# A minibinder against protein-L-isoaspartate O-methyltransferase

The target was protein-L-isoaspartate O-methyltransferase.

Target sequence: MDLEKARFNMIEQQIRPWDVLDQEILDLLAVVKREQFVPQAYAALAFVDMEIPLPCGENMLPPRVEARLLQDLNVRKHENVLEIGAGSGYMAALLANRARHVLTVDVHPELVALARQNLANAGITNVDVAEGNAAEGWAVAAPYDVICISASVPEIPSAILSQVKVGGRIAAIVGSAPVMEARIITRASETEYQVVDLFETLAKPLEGAVQPSRFKF

Starting binder: GKEEIKIIITIILLKIITPLEKIIEELMKKAMESKRKGDKKNQKKYRRQEDEVKRIRNKYLLKLAEVKQ

Predicted structure:
Amino acid sequence: MDLEKARFNMIEQQIRPWDVLDQEILDLLAVVKREQFVPQAYAALAFVDMEIPLPCGENMLPPRVEARLLQDLNVRKHENVLEIGAGSGYMAALLANRARHVLTVDVHPELVALARQNLANAGITNVDVAEGNAAEGWAVAAPYDVICISASVPEIPSAILSQVKVGGRIAAIVGSAPVMEARIITRASETEYQVVDLFETLAKPLEGAVQPSRFKF
Amino acid sequence: GKEEIKIIITIILLKIITPLEKIIEELMKKAMESKRKGDKKNQKKYRRQEDEVKRIRNKYLLKLAEVKQ
């Protein structure tokens, strides 16, 4: 596979048509080598519009979903980011190129080790990977300018909402299959949140997130 | 032997994947045409159909990657 041609085709034929128009984001996708974060068994699929399997029954989000969340989070150079669900480390690498610092958390020790290795191999130095359950956020280093939830949640927990700064943003995929929506939530004041719906998509549920009952009494 | 079986499975998977990729391309073109016309209802319909066919195609792409191991 000609990796640079495949990367160019992903950006021009898959990413740009899905409303990723910010040239800085497109340039970043060209520089951060996605194939360095893809398991060897699936190397041929690195640039396909699909979820890629990871150990522990997890997966990487599709490239277009990652690109749209990154663009619409509008991360600034001096901002601190929490990512929930480290996975392969790829989204953390993208966030790190825009941010001052990224803390990414995963419940799976194998994925923590994988993300650390992939980030080190890619030369990304402003990311810390922690092992733990961040389904309710990560209060020790809160508040954050940006929180990126790299899995689906049925609703965003109030604990996570309180851990973003006023003026900060949260990216999340919200709902339950078969209906989920990628969203940006902006904390407009101490008590007010503004929601922008981006697009429909499906993602694996965040491990540890409370699932709503289908029947209430 | 084993190598011949891998070749046969690969051919079968490609015969399944190729028509699905053509359907995906046509749905993408219809979605883009609908976007150009300002037809948001059809744009959403074609994008959802595209995503459903992609989910099917992706299962076979994963199988193909596993065969080559």

Every structure and binding effect described here was predicted by computation rather than measured.

## The target's Trp18 and the charged center

The first variant was Arg47Trp/Asp51Tyr, in the binder's second helix. Arg47 had rested on the target's Trp18, and Asp51 had formed a salt bridge with the target's Arg64. Computed binding went down. Trp47 still met Trp18, and Tyr51 lay against the target's Leu202 and hydrogen-bonded to its backbone. These contacts probably did not repay the loss of the salt bridge and of a distant hydrogen bond between binder Glu66 and target Tyr42.

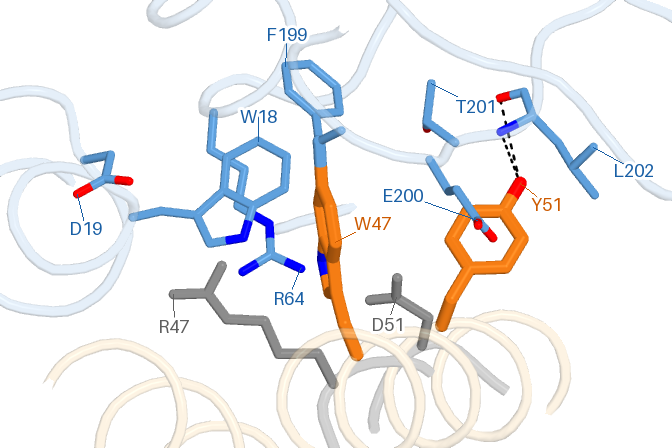
Arg47Trp/Asp51Tyr, with old side chains in gray, new ones in orange, and target residues including Trp18, Arg64 and Leu202 in blue. These views use one predicted model apiece and draw its polar contacts as dashes; the description keeps to bonds found in a majority of the models.

Arg47Thr/Lys54His/Leu62Asn was also made from the starting design. On the target, Arg47 had touched Trp18, Lys54 had paired with Asp49, and Leu62 had nestled among Tyr42, Met50 and Pro53. The variant came out far behind in the prediction. No reliable bound structure emerged, but losing a charge pair while putting an amide in a hydrophobic patch was a plausible cause.

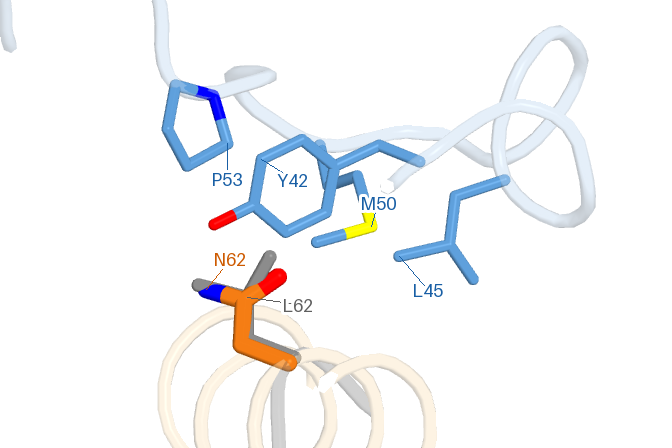
Leu62Asn, overlaid on the starting pose, near the target's Tyr42, Met50 and Pro53.

Lys35Tyr/Arg47Leu/Lys54Val replaced the lysines that bridged to the target's Asp19 and Asp49, along with the arginine on its Trp18. This was computed to be strongly unfavorable. The binder could not be placed with confidence, possibly because it had given up so much positive charge opposite the two aspartates.

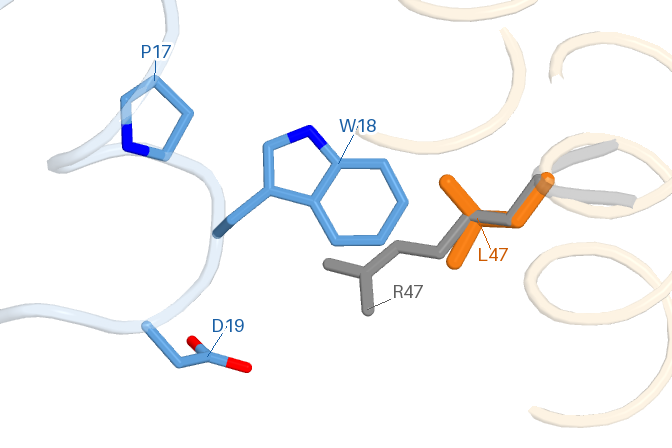
Arg47Leu, overlaid on the starting pose, beside the target's Pro17, Trp18 and Asp19.

In Met28Ile/Arg47Tyr/Glu50Leu, the old methionine had grazed the target's Gln13, while Arg47 and, faintly, Glu50 had touched its Trp18. The combination was expected to hurt binding. Ile28 remained marginal and Leu50 made no lasting contact, though Tyr47 covered the target's Pro17 and Trp18 and hydrogen-bonded to the Pro17 backbone. The contacts did not explain the decline.

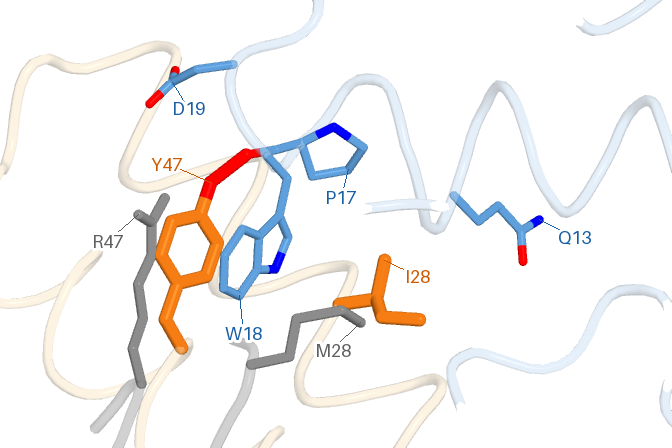
Arg47Tyr and Met28Ile with the target's Gln13, Pro17 and Trp18.

## The edges at the target's Leu202 and Ala41

Arg55Leu/Gln69Val changed an arginine that brushed the target's Leu202 and the terminal glutamine, which lay on its Ala41. Computed binding fell below that of the starting design. Val69 kept the Ala41 contact, but Leu55 had no steady partner, so the binder may have exposed hydrophobic surface for no return.

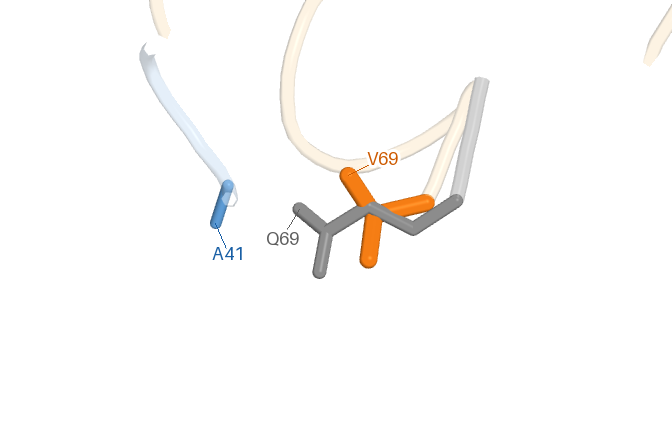
Gln69Val beside the target's Ala41.

Arg55Leu/Gln69Ile altered the same neighbors of the target's Leu202 and Ala41. It too came out behind in the prediction. Leu55 only skimmed Leu202, and Ile69 lost hold of Ala41. The shared Arg55Leu was a possible cause of both declines, but it was never tested alone.

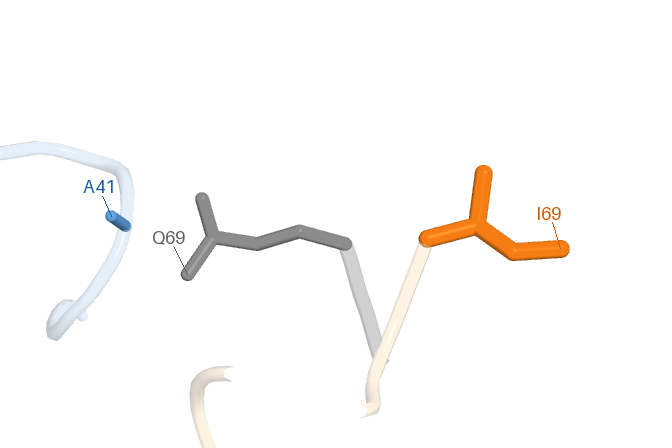
Gln69Ile beside the target's Ala41.

## Along the second helix, from target Trp18 to Leu45

Gln43Tyr/Glu50Asn replaced a glutamine with no stable target contact and a glutamate at the fringe of the target's Trp18. Computed binding went up, and this variant became the current lead. Tyr43 and Asn50 both settled against Trp18, and Tyr43 hydrogen-bonded to the target's Asp19. In the binder's first helix, Met28 and Ala31 also closed on Trp18, with Met28 reaching the adjacent Pro17. Fuller burial of the indole ring probably helped, although neither substitution could be credited separately.

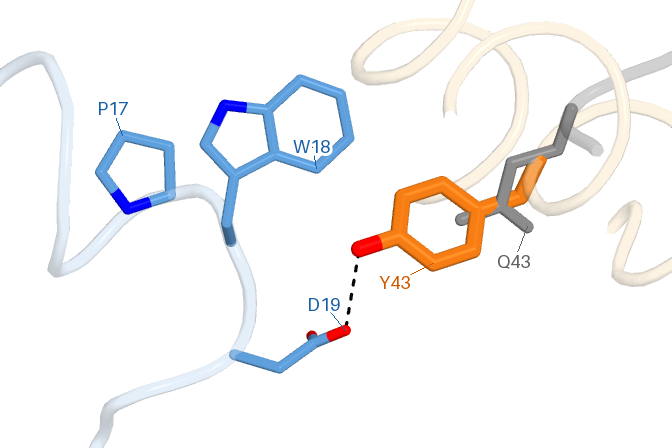
Gln43Tyr with the target's Pro17, Trp18 and Asp19.

Lys44Val/Asp51Ser/Leu61Ala was built on that lead. On the target, Lys44 had grazed Glu200, Asp51 had paired with Arg64, and Leu61 had leaned on Leu45. The set was computed to be unfavorable. Val44 and Ser51 found no steady partners, Ala61 scarcely reached the target, and binder Tyr43 lost its contacts. The shorter side chains apparently sacrificed both charge pairing and packing.

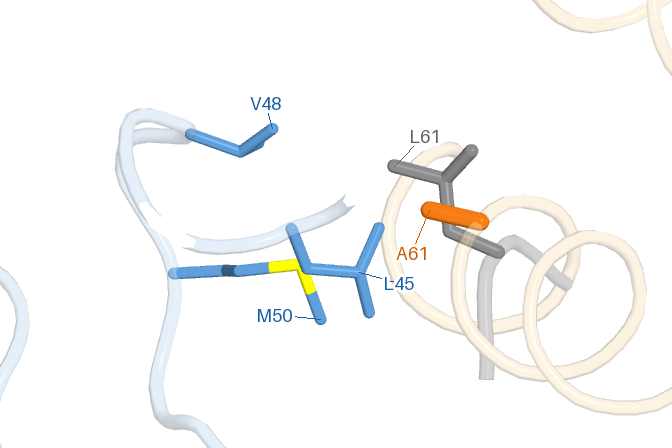
Leu61Ala with the target's Leu45, Val48 and Met50.

Next came Met32Arg/Tyr43Lys/Asn58Leu. Met32 had covered the target's Pro17 and Trp18, Tyr43 had engaged its Trp18 and Asp19, and Asn58 had touched its Met50 and hydrogen-bonded to its Asp49 backbone. Computed binding dropped sharply. There was no trustworthy pose to inspect, but placing charged groups in the hydrophobic shell around Trp18 may have been costly.

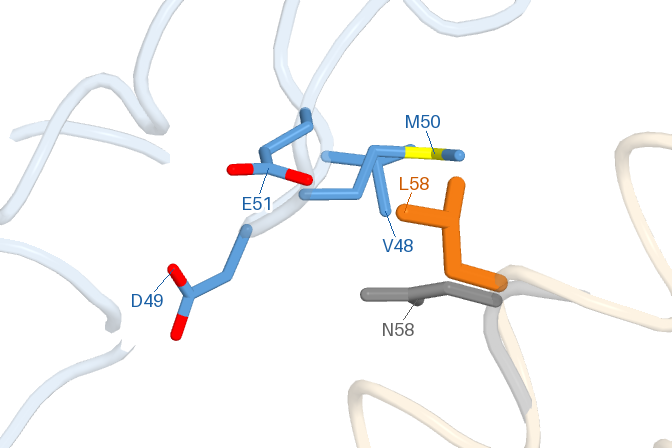
Asn58Leu, overlaid on the earlier design's pose, near the target's Asp49 and Met50.

Tyr43Asn/Arg57Gly/Leu61Val exchanged the tyrosine at the target's Trp18 and Asp19, an arginine skimming its Val48 and Asp49, and the leucine on its Leu45. The prediction put this variant far behind the current lead. Asn43 and Gly57 made no persistent contact, Val61 made only faint ones, and binder Met32 left Trp18. Packing thinned at both ends of the interface, and the flexible glycine may also have destabilized the helix.

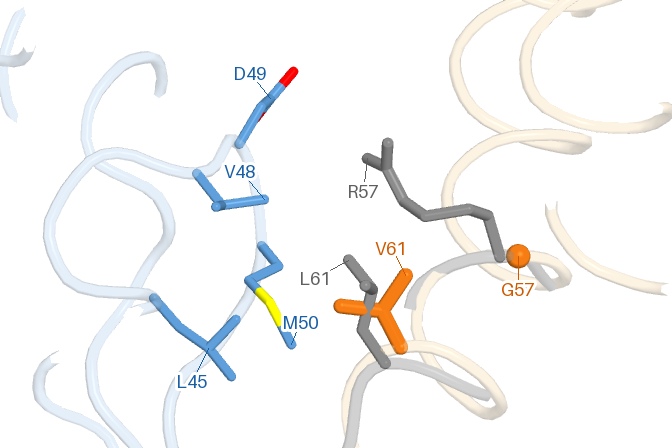
Leu61Val and Arg57Gly with the target's Leu45, Val48, Asp49 and Met50.

Lys44Arg/Lys54Trp/Gln69Leu changed the lysine paired with the target's Asp49, at position 54, plus residues lightly touching its Glu200 and Ala41. These substitutions were expected to hurt binding. Trp54 hydrogen-bonded to Asp49 and spread over the target's Met50, Pro62 and Arg64, and binder Arg55 gained a salt bridge to target Glu51. However, the Asp49 salt bridge vanished, and binder Ala31, Met32 and Tyr43 lost packing around the target's Pro17 and Trp18. The bulky ring may have won local contacts by disturbing the fit elsewhere.

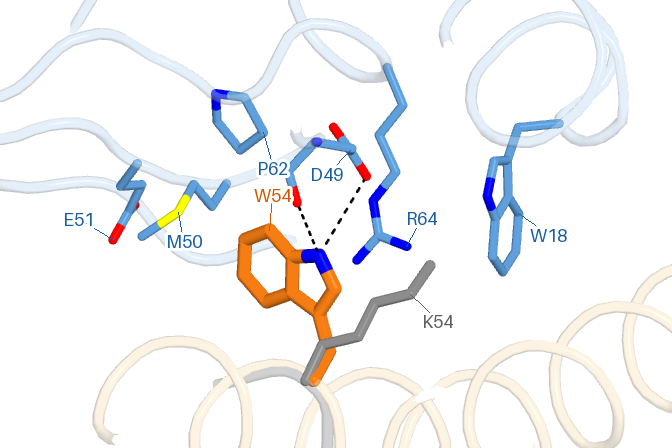
Lys54Trp among the target's Asp49, Met50, Pro62 and Arg64.

## Both helices, from target Pro17 to Met50

Met28Phe/Tyr43Gln replaced the methionine on the target's Pro17 and Trp18 and the tyrosine on its Trp18 and Asp19. Computed binding was essentially unchanged, so the current lead stayed. Phe28 kept the methionine's partners, whereas Gln43 only brushed Asp19 and binder Asn50 slipped off Trp18. Either the phenylalanine offset these losses, or Tyr43 mattered less than its contacts suggested.

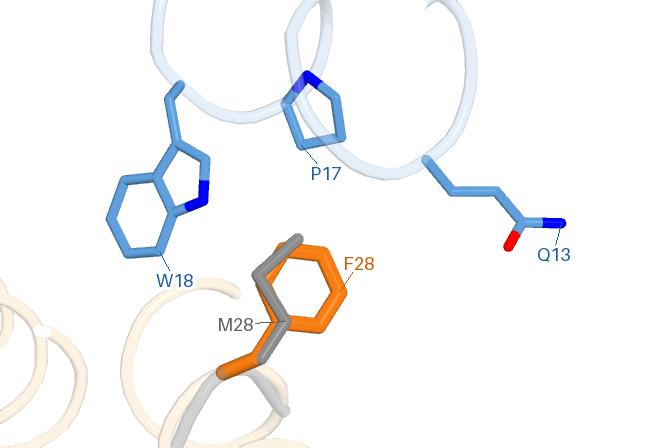
Met28Phe with the target's Gln13, Pro17 and Trp18.

Met28Val/Arg55Ile/Asn58His altered that same methionine, the arginine now resting on the target's Leu202, and the asparagine at its Asp49 and Met50. The result was computed to be highly unfavorable. Val28 still met the target's Pro17 and Trp18, but Ile55 lost Leu202, and His58 kept Met50 without the backbone hydrogen bond to Asp49. Besides these losses, the β-branched valine and isoleucine may have weakened the helices, or histidine may have fitted poorly.

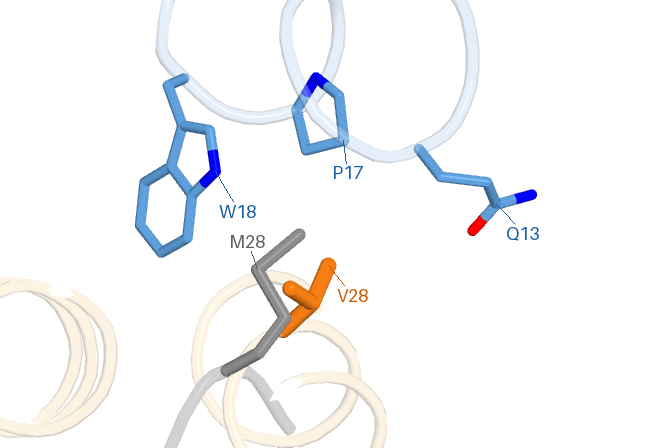
Met28Val with the target's Gln13, Pro17 and Trp18.

Lys35Arg/Arg47Lys swapped basic residues that both bridged to the target's Asp19 in the current lead. Lys35 also hydrogen-bonded to the target's Pro17 backbone, and Arg47 lay on its Trp18. The variant came out about level in the prediction and was not kept. Arg35 reproduced the lysine's contacts, while Lys47 held Trp18 but lost Asp19 and approached the target's Arg64. Both positions seemed to tolerate either long, positive side chain.

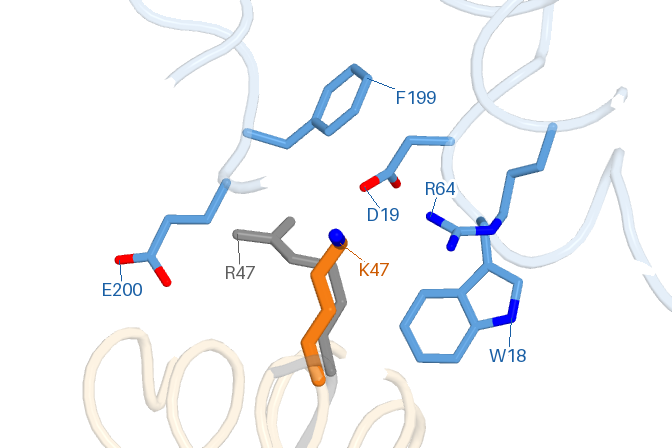
Arg47Lys with the target's Trp18, Asp19 and Arg64.

Lys35Arg/Asp51Glu changed the salt-bridge partners of the target's Asp19 and Arg64. Little effect on binding was expected, and the current lead again stood. Both bridges survived, Glu51 added a hydrogen bond to the target's Thr201, and binder Arg55 gained one to its Leu202 backbone. The extra bonds may have brought little because exposed polar groups already bond well to water.

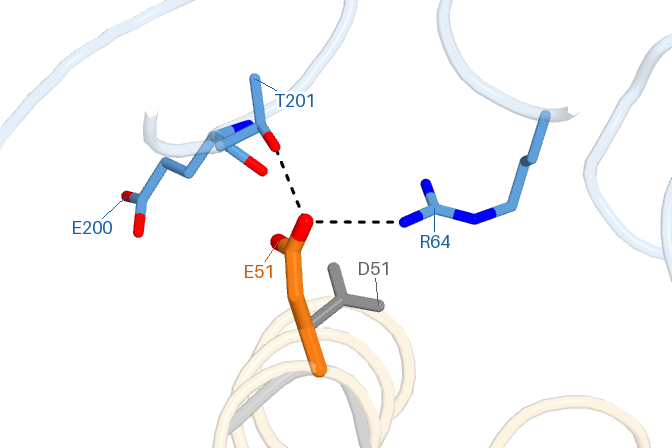
Asp51Glu with the target's Arg64, Glu200 and Thr201.

Met28Phe/Asn58Ser/Leu62Ile involved both helices. On the target, Met28 had covered Pro17 and Trp18, Asn58 had engaged Met50 and the Asp49 backbone, and Leu62 had touched Tyr42, Met50 and Pro53. This variant came out ahead in the prediction and became the current lead. Phe28 retained both partners, Ser58 kept only Met50, and Ile62 kept Met50 and Pro53. Binder Glu66 now lay against Tyr42, and binder Arg47 hydrogen-bonded to the target's Glu200 backbone. The substitutions together may have seated the helices better, and the hydrogen bond from position 58 was evidently dispensable here.

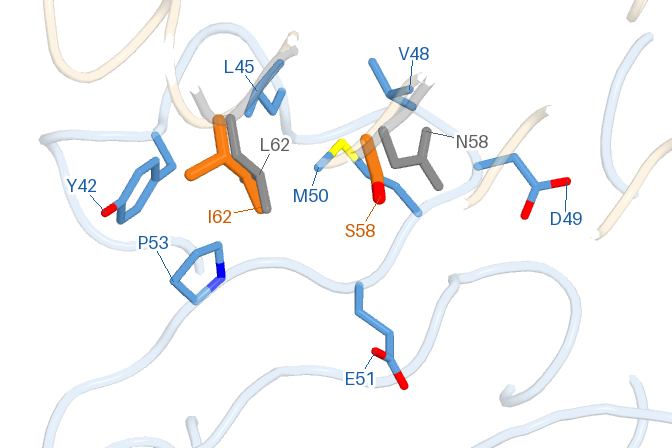
Leu62Ile and Asn58Ser with the target's Tyr42, Asp49, Met50 and Pro53.

## The flanks at the target's Glu200, Leu45 and Tyr42

Lys35Arg/Arg48Lys/Leu61Ile was made from the new lead, where Lys35 paired with the target's Asp19, Arg48 paired with its Glu200, and Leu61 covered its Leu45 and Met50. Computed binding went down. All of those contacts persisted, but binder Ala65 lost the target's Tyr42. Since Lys35Arg had appeared in neutral variants, the shape of Ile61 or the loss of the Arg48 guanidinium group was a likelier cause.

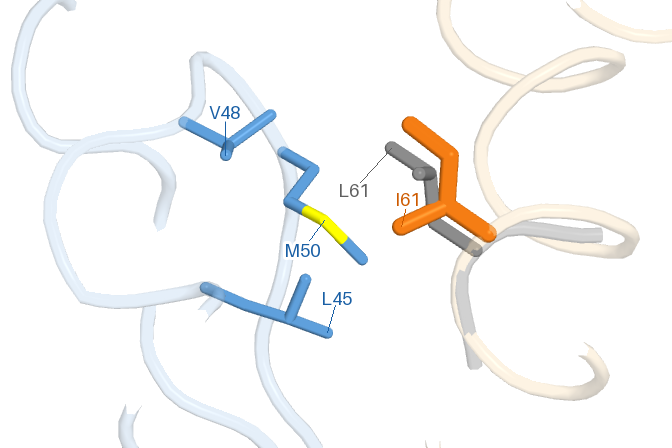
Leu61Ile with the target's Leu45, Val48 and Met50.

In Phe28Trp/Arg47Lys/Ala65Leu, the old phenylalanine had lain on the target's Pro17 and Trp18, the arginine had engaged its Trp18, Phe199 and Glu200 backbone, and the alanine had touched its Tyr42. The change was computed to be unfavorable. Trp28 kept the same partners, and Leu65 extended to the target's Ala44 and Leu45, but Lys47 lost Phe199 and Glu200. Binder Leu61 and Glu66 also stopped packing against target Met50 and Tyr42, respectively. The larger residues may have displaced their neighbors, or arginine at 47 may have mattered more in this lead.

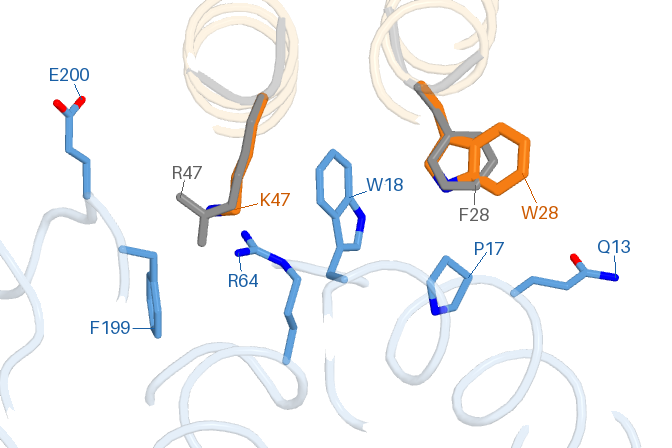
Arg47Lys and Phe28Trp with the target's Pro17, Trp18, Phe199 and Glu200.

## The whole interface

The best design combined Gln43Tyr/Glu50Asn with Met28Phe/Asn58Ser/Leu62Ile. It came out far ahead of the starting binder in the prediction, with a confidently modelled interface.

Final binder: GKEEIKIIITIILLKIITPLEKIIEELFKKAMESKRKGDKKNYKKYRRQNDEVKRIRSKYLIKLAEVKQ

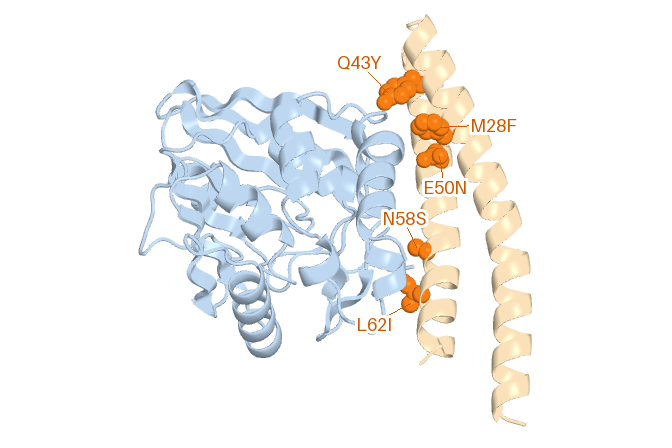
The final complex, with the target in pale blue, the binder in pale orange, and side chains that differ from the start as orange spheres.

The predictions favored a binder that enclosed the target's Pro17 and Trp18 with both helices. Binder Phe28, Ala31 and Met32 supplied hydrophobic surface from one, while the aromatic Tyr43, the long Arg47 and the neutral Asn50 closed in from the other.

They also favored complementary charges: basic residues at binder positions 35, 48 and 54 opposite the target's Asp19, Glu200 and Asp49, and an acid at 51 opposite its Arg64. Lysine or arginine served at 35, and aspartate or glutamate at 51. Against the target's Tyr42, Leu45, Met50 and Pro53, the preferred binder set was a small Ser58, hydrophobic Leu61 and Ile62, a compact Ala65 and a hydrogen-bonding Glu66.

The predictions disfavored variants that removed the charges at binder positions 51 or 54, put positive residues at 32 and 43, replaced Leu61, made 62 polar, made 55 hydrophobic, or introduced glycine into the second helix. Because substitutions always came in groups, these preferences were inferences from combinations. Bulky additions often gained local contacts while others were lost, so computed binding appeared to depend on both hydrophobic patches and the charge pairs fitting at once.